# An antibody Fv against a Streptomyces acyl carrier protein

The starting design is an antibody Fv that sits against a helical surface of its target, an acyl carrier protein from Streptomyces.

Target: MTEQLSRLVAGFVPDAAGPIAPDRTLLEHGIDSINLMNLRFEITERFGRTLPLQLLSESTVPALAAHLSADRAHDRA

Starting design: VH: EVQLQESGPSLVKPSQTLSLTCSVTGDSITNSDWSWIRKFPGNKLEYMGYIDYSGGTNYHPSLKSRISITRDTSKNQHYLQLSSVTTEDTATYYCANLTQFYWGEGTLVTVSA VL: DIVLTQSPATLSVTPGDSVSLSCRASQSVQSVLHWYQQKSHESPRLLIKYASILASGIPSRFSGSGSGTDFTLSINSVETEDFGMYFCQQQFSTPLTFGGGTKLEIK

The two are predicted to dock like this:
Amino acid sequence: MTEQLSRLVAGFVPDAAGPIAPDRTLLEHGIDSINLMNLRFEITERFGRTLPLQLLSESTVPALAAHLSADRAHDRA
Amino acid sequence: EVQLQESGPSLVKPSQTLSLTCSVTGDSITNSDWSWIRKFPGNKLEYMGYIDYSGGTNYHPSLKSRISITRDTSKNQHYLQLSSVTTEDTATYYCANLTQFYWGEGTLVTVSA
Amino acid sequence: DIVLTQSPATLSVTPGDSVSLSCRASQSVQSVLHWYQQKSHESPRLLIKYASILASGIPSRFSGSGSGTDFTLSINSVETEDFGMYFCQQQFSTPLTFGGGTKLEIK
């Protein structure tokens, strides 16, 4: 999941930011609000979950993977 | 369902400030970004700017000196102000959510002496 | 600004014809390109999002393709309700921009 999310996130940040670093938030990678919204849409389409925007922007990719994994466990309940 | 409705005066005199309200029902305006778009005579669409989920703004550079987009989260409304209007600002004004693809009905604003 | 150039400006067809509308971006917008229909006195109606995803409630005769700079909206077997204006819109980079539109009209 984390590798899959890194590839997905890479499409929504500036190319000049370089590779996705696991210790940087999406905001620190330079995602703007429009691409944050586009990313949230893609996450909803791929994972069936709509994350709060503040949570998404302030997450690192590993933290995002953890949020999506927890939501998947919630769905089985 | 999410609905957007523009409101405000349909006639504005040159040099005055055009002020419009977008009223949103069916979702909180803090859950997304909200845009203003206008359509000129001749079917040209122009993005004007947006207010984001946290209250930050982005404006088209050509309008940056004259535009202000604000919101009132308790009323679930956002607002457009465009100062120093000329007849070239005559257009149909839409509020929209361009990431969830909701559009208001639009309101024609005519700038005329 | 990313310029979106739509062609043709006007397309005259008979119901039942199949058509393709072009949108070309001045630089890559990846796949963040949306297609709208707008009829007289109506708000824009989303047809295709992210280049190729059919919007909810839109008939399957509409389809989209392309990425980067060249995008196509296809209508298989045009129906009378399809006449009107068609706009592409990029949402990759601010300022957001629209194409100049293609008018689809009855021959």

Residues are numbered sequentially along each chain, not by an antibody scheme. The heavy chain meets target S33, I34, L36, M37, R40 and L53, while the light chain meets target I34, N35, N38 and F41.

Every structure, and every verdict on whether binding rises, falls or holds, is computed rather than measured. Each variant is compared with the parent sequence, the best design so far, which changes only when a variant improves on it.

## Heavy-chain Y50F

Problem: Heavy-chain Y50, in CDR-H2, packs against target S33 and I34. Does Y50F strengthen binding?

Solution: No, predicted binding gets weaker, and the variant has no reliable pose. The lost hydroxyl may matter beside target S33, but the contacts cannot confirm this.

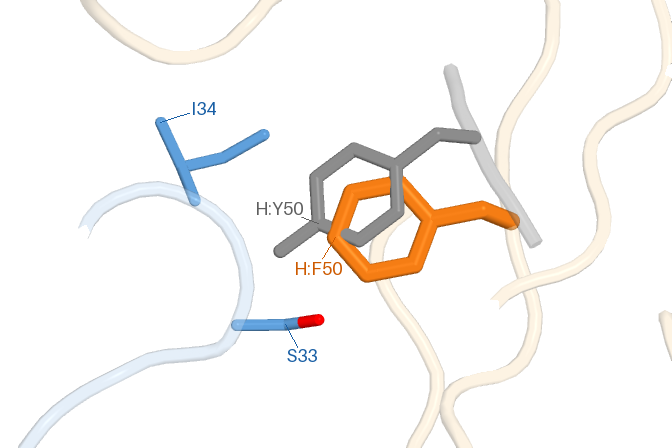
Heavy-chain Y50F by target S33 and I34, with the old side chain gray, the new one orange and target residues blue. Here and below, any dashes link polar atoms that lie close in one sampled model; the text follows the consensus of the predictions, so the two can differ.

## Light-chain V32F and F92W

Problem: Light-chain V32, in CDR-L1, grazes target N38, and F92, in CDR-L3, makes a backbone hydrogen bond with target N35. Is V32F with F92W a stronger binder, a weaker binder or no change?

Solution: A stronger binder, by prediction, and both mutations enter the parent sequence. Both new rings pack on target F12, with F32 also against N38 and W92 against N35. Covering that aromatic side chain probably helps, though this variant cannot divide the credit.

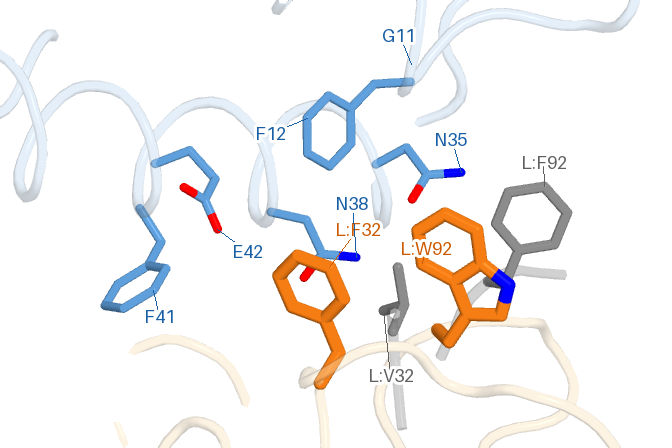
Light-chain V32F and F92W by target F12, N35 and N38.

## Light-chain I53F

Problem: Light-chain I53, in CDR-L2, rests on target F41. Is I53F affinity-enhancing, affinity-reducing or neutral?

Solution: Neutral in the model, so isoleucine stays. The ring keeps target F41 and reaches E45, but touching a charged side chain apparently adds little.

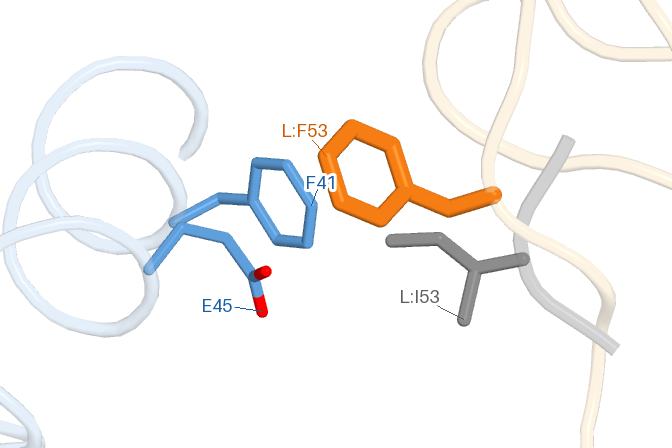
Light-chain I53F by target F41 and E45.

## Heavy-chain Y50L and light-chain F32W

Problem: Heavy-chain Y50 touches target S33 and I34, and light-chain F32 touches target F12 and N38. Good or bad for binding: Y50L with F32W?

Solution: Bad, the prediction says. Leucine keeps only target I34, while tryptophan adds target F41 and E42. Either mutation could be responsible, and a wider reach does not guarantee a better design.

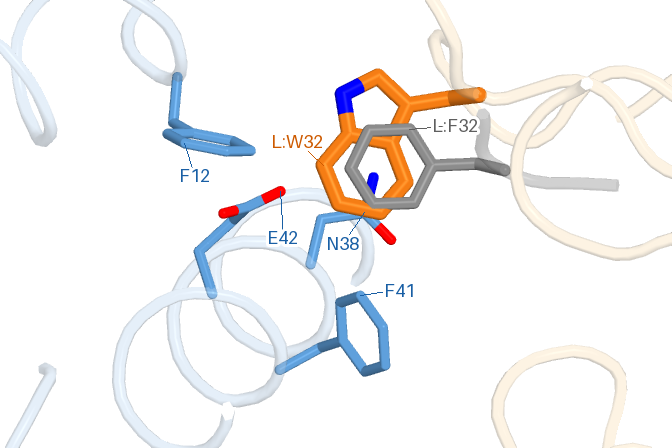
Light-chain F32W by target F12, N38, F41 and E42.

## Heavy-chain D52H

Problem: Heavy-chain D52, in CDR-H2, only brushes target S33. Does D52H help, hurt or leave binding alone?

Solution: It hurts predicted binding, although histidine packs on target S33. A small hydrogen-bond acceptor may suit this serine better than a ring does.

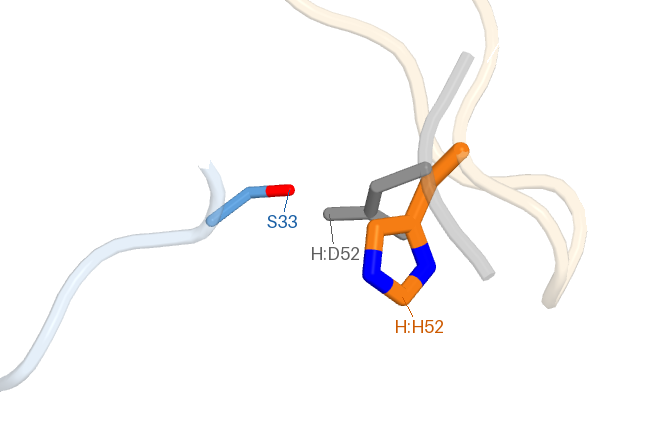
Heavy-chain D52H by target S33.

## Heavy-chain Y53D and light-chain Y50F

Problem: Heavy-chain Y53, in CDR-H2, packs on target L36 and L53 and hydrogen-bonds to S57. Light-chain Y50, in CDR-L2, lies against target F41. Does Y53D with Y50F strengthen binding?

Solution: No, predicted binding gets much weaker, and no dependable pose emerges. A carboxylate is a poor partner for leucines, but the lost light-chain hydroxyl could also contribute.

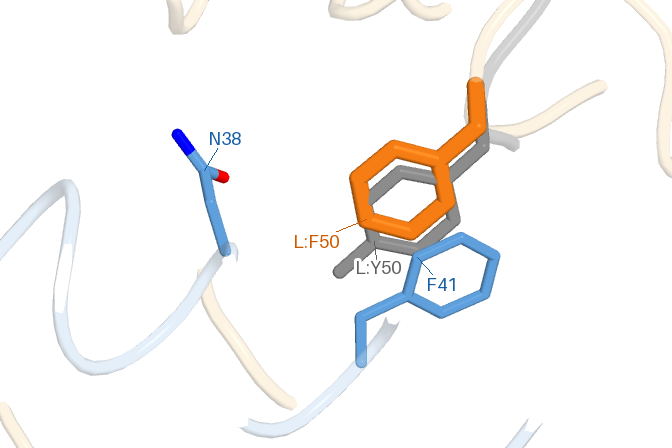
Light-chain Y50F by target N38 and F41, with the variant laid onto the parent's pose.

## Light-chain Q91D

Problem: Light-chain Q91, in CDR-L3, hydrogen-bonds to target N38 through both backbone and side chain. Where does Q91D belong: stronger, weaker or unchanged?

Solution: It is a far weaker binder in the model, with an uncertain pose. Aspartate is shorter, charged and lacks the amide donor, so it probably cannot pair with target N38 as glutamine does.

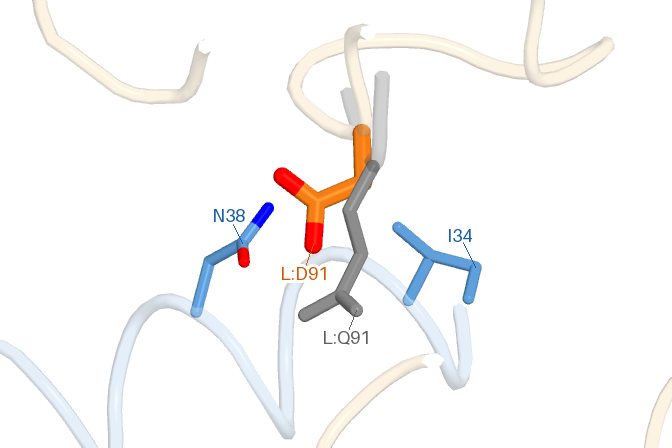
Light-chain Q91D by target I34 and N38.

## Heavy-chain D52T and light-chain Q91W

Problem: Heavy-chain D52 skims target S33, and light-chain Q91 hydrogen-bonds to target N38. Is D52T with Q91W affinity-enhancing, affinity-reducing or neutral?

Solution: Strongly affinity-reducing, by prediction, and the binder cannot be placed with confidence. Losing the glutamine amide is a plausible cause, as with Q91D, but D52T may share the blame.

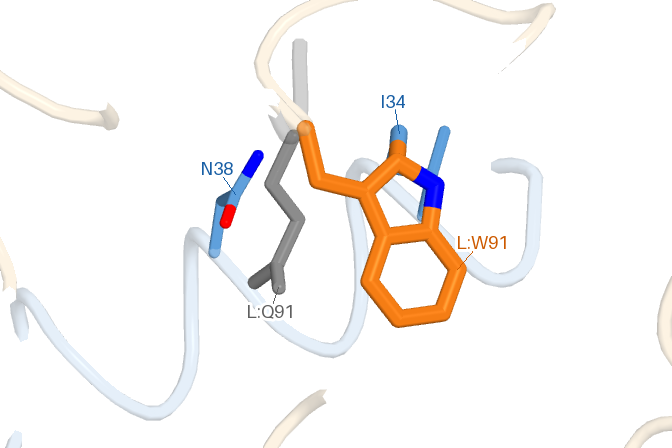
Light-chain Q91W by target I34 and N38.

## Light-chain F32R

Problem: Light-chain F32 packs against target F12 and N38. Is F32R good or bad for binding?

Solution: Very bad for predicted binding. Arginine forms a salt bridge with target E42 and a hydrogen bond to the N38 backbone, but leaves F12. Light-chain Q91 gains target I34 yet loses a hydrogen bond to N38, and heavy-chain contacts with target M37 and L53 drop away. The salt bridge seems a poor trade for the ring.

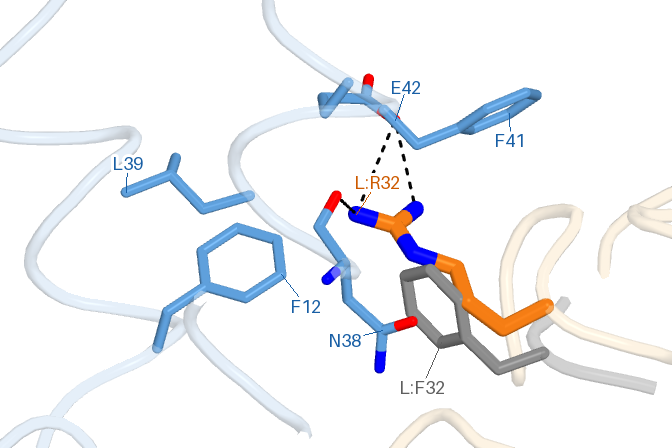
Light-chain F32R by target F12, N38 and E42.

## Light-chain Q30R

Problem: Light-chain Q30, in CDR-L1, has no consistent contact with the target. How does Q30R rate: helps, hurts or neutral?

Solution: It helps predicted binding and joins the parent sequence. Arginine hydrogen-bonds to the backbone of target G11, while packing on target S33 shifts from heavy-chain Y50 to Y53. The long side chain likely adds an anchor without sacrificing one at its own position.

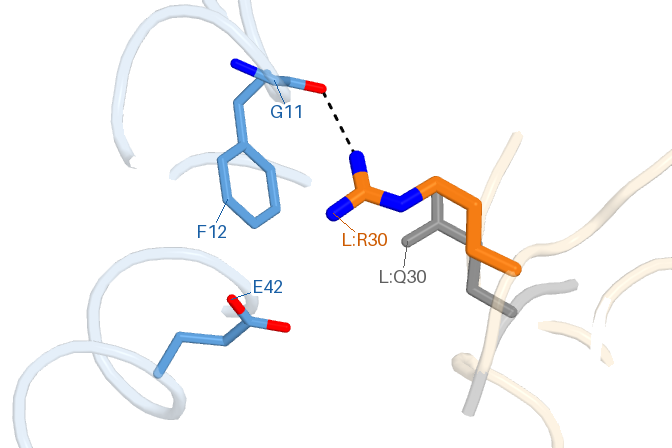
Light-chain Q30R by target G11, F12 and E42.

## Light-chain W92F

Problem: Light-chain W92 packs on target F12 and N35 and makes a backbone hydrogen bond with N35. Does reverting it with W92F strengthen binding?

Solution: No, computed binding gets much weaker. Phenylalanine loses target F12 and hardly reaches N35, and heavy-chain Y53 loses target S33. This isolates the tryptophan's value in the current parent, probably because its larger ring spans F12 and N35.

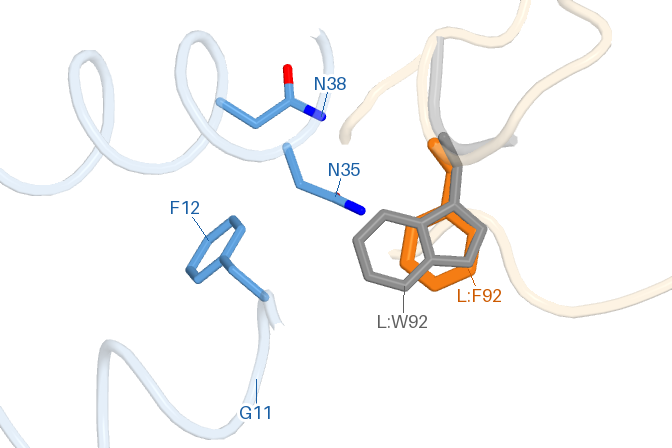
Light-chain W92F by target F12 and N35.

## Heavy-chain Y50K

Problem: Heavy-chain Y50 now hydrogen-bonds to target S33 and packs on I34. Does Y50K give a stronger binder, a weaker one or no change?

Solution: A weaker binder is predicted. Lysine keeps both contacts, so they do not explain the result, though light-chain W92 loses its backbone hydrogen bond with target N35. A charge beside hydrophobic target I34 may be costly.

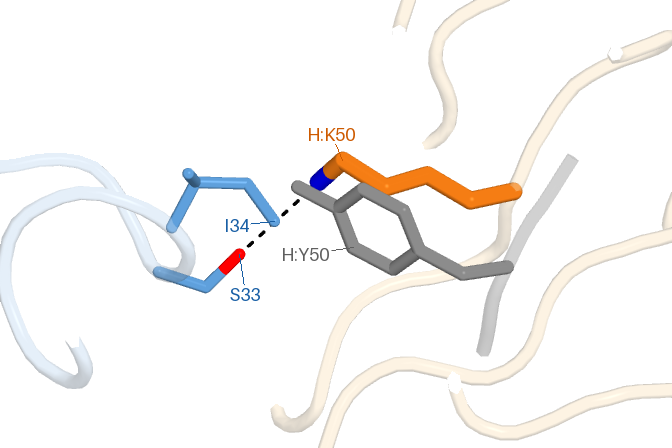
Heavy-chain Y50K by target S33 and I34.

## Heavy-chain D33I

Problem: Heavy-chain D33, in CDR-H1, hydrogen-bonds to target S33 and packs on M37. Is D33I affinity-enhancing, affinity-reducing or neutral?

Solution: Affinity-enhancing in the model, and it is carried forward. Isoleucine packs on both residues, and heavy-chain D52 takes over the hydrogen bond to target S33. Heavy-chain L98 gains target M37, and heavy-chain Y53 gains target Q54. The methionine probably prefers a nonpolar neighbor to a carboxylate.

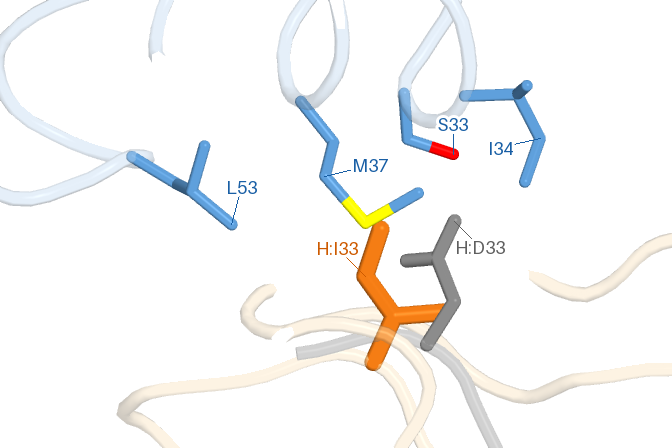
Heavy-chain D33I by target S33 and M37.

## Heavy-chain Y53F

Problem: Heavy-chain Y53 lies against target S33, L36, L53 and Q54. Good or bad for binding: Y53F?

Solution: Neither, by prediction, so tyrosine remains. Phenylalanine trades target S33 for S57 and keeps the rest, suggesting that the ring matters more than the hydroxyl.

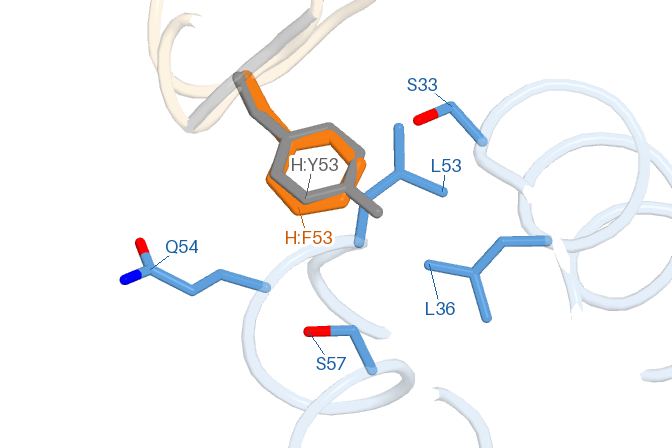
Heavy-chain Y53F by target S33, L36, L53, Q54 and S57.

## Light-chain F32L

Problem: Light-chain F32 now touches target F12, N38 and E42. Does F32L help, hurt or make no difference?

Solution: It badly hurts predicted binding. Leucine retains only target N38. Light-chain I53 loses target F41, heavy-chain L98 loses target M37, and packing on target S33 returns from heavy-chain Y53 to Y50. Hydrophobicity alone seems insufficient without a ring that reaches target F12.

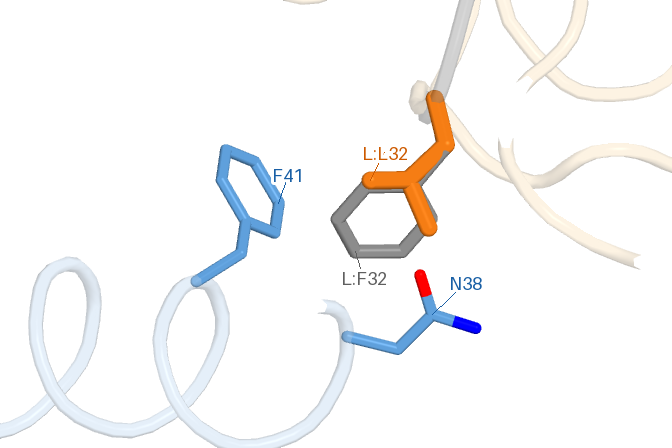
Light-chain F32L by target N38 and F41, with the old binder laid onto the new pose.

## Heavy-chain Y50I

Problem: Heavy-chain Y50 now packs only on target I34. Does Y50I strengthen binding?

Solution: No, predicted binding stays about the same, and the parent is kept. Isoleucine preserves that contact. With heavy-chain D52 now bonding to target S33, the hydroxyl may be more dispensable than it was in earlier parents.

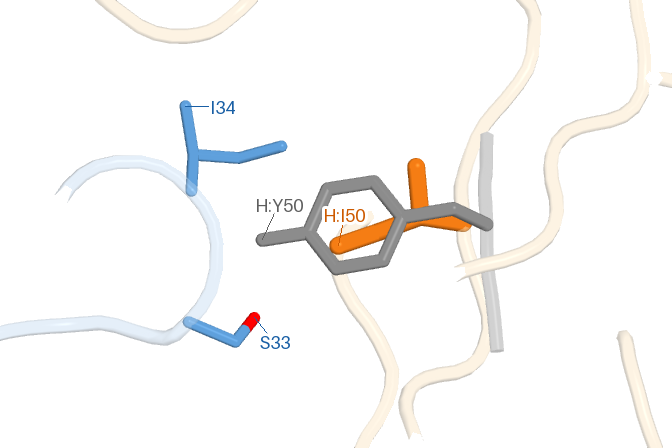
Heavy-chain Y50I by target S33 and I34.

## Light-chain F32Y

Problem: Light-chain F32 sits against target F12, N38 and E42. Stronger, weaker or unchanged: which fits F32Y?

Solution: No real change is predicted, so phenylalanine stays. Tyrosine keeps target F12 and N38 and hydrogen-bonds to E42, a bond that may only repay the cost of taking water from both groups.

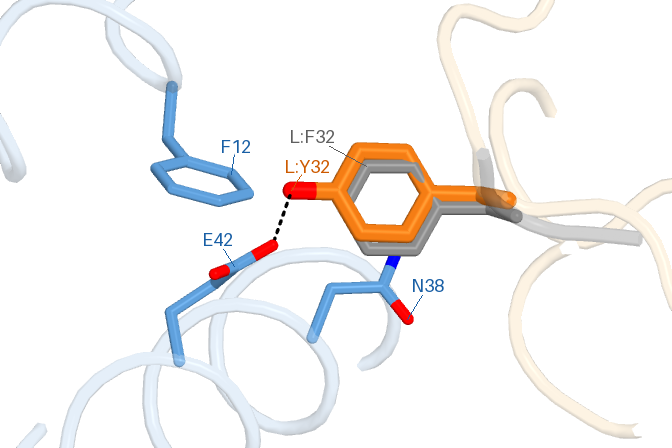
Light-chain F32Y by target F12, N38 and E42.

## Light-chain W92T

Problem: Light-chain W92 packs on target F12 and N35. Is W92T affinity-enhancing, affinity-reducing or neutral?

Solution: Affinity-reducing, by prediction. Threonine makes a backbone hydrogen bond with target N35 but loses the packing, and contact with target S33 passes from heavy-chain Y53 to Y50. As with W92F, uncovering target F12 is the likely cost.

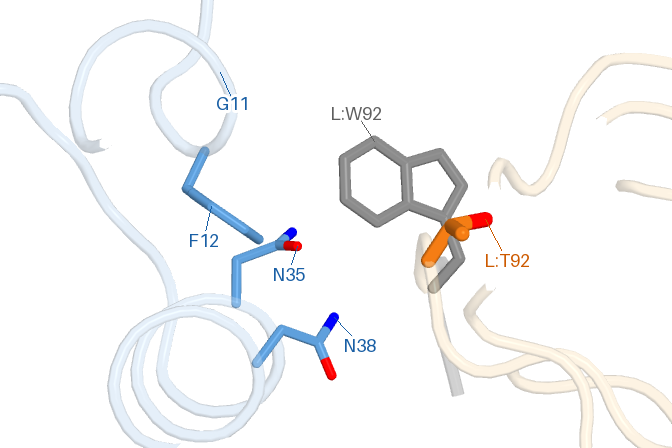
Light-chain W92T by target F12 and N35.

## What the target wants

The best design carries heavy-chain D33I and light-chain Q30R, V32F and F92W. It is predicted to bind far better than the start, with a confidently modelled interface.

Final design: VH: EVQLQESGPSLVKPSQTLSLTCSVTGDSITNSIWSWIRKFPGNKLEYMGYIDYSGGTNYHPSLKSRISITRDTSKNQHYLQLSSVTTEDTATYYCANLTQFYWGEGTLVTVSA VL: DIVLTQSPATLSVTPGDSVSLSCRASQSVRSFLHWYQQKSHESPRLLIKYASILASGIPSRFSGSGSGTDFTLSINSVETEDFGMYFCQQQWSTPLTFGGGTKLEIK

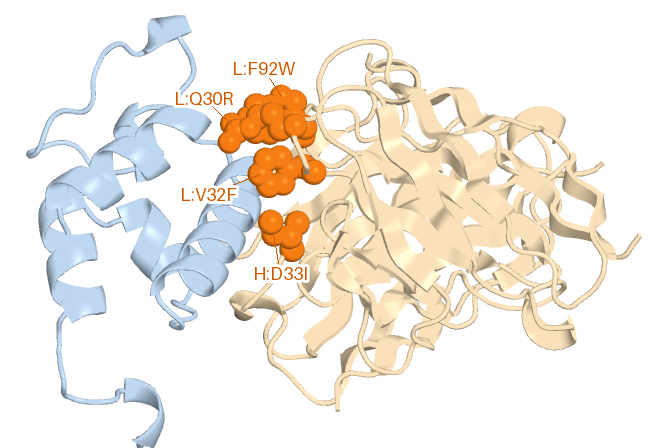
The final complex, with the target pale blue, the binder pale orange and side chains that differ from the start as orange spheres.

On the light chain, the predictions favor aromatic cover for target F12, from phenylalanine or tyrosine at 32 and tryptophan at 92. They also favor glutamine at 91 for target N38 and arginine at 30 for the target G11 backbone. Light-chain Y50 and I53 cover target F41, with no gain from a ring at 53.

On the heavy chain, they favor isoleucine at 33, joining L98 and T99 around target M37, and aspartate at 52 for target S33. Tyrosine or phenylalanine at 53 suits target L36 and L53. Tyrosine at 50 covers target I34, and isoleucine does about as well in the final design.

They argue against shrinking light-chain W92, giving up the ring at light-chain 32 even for a salt bridge, and replacing light-chain Q91 with aspartate. They also disfavor histidine at heavy-chain 52 and, in the parents tested, lysine or phenylalanine at heavy-chain 50.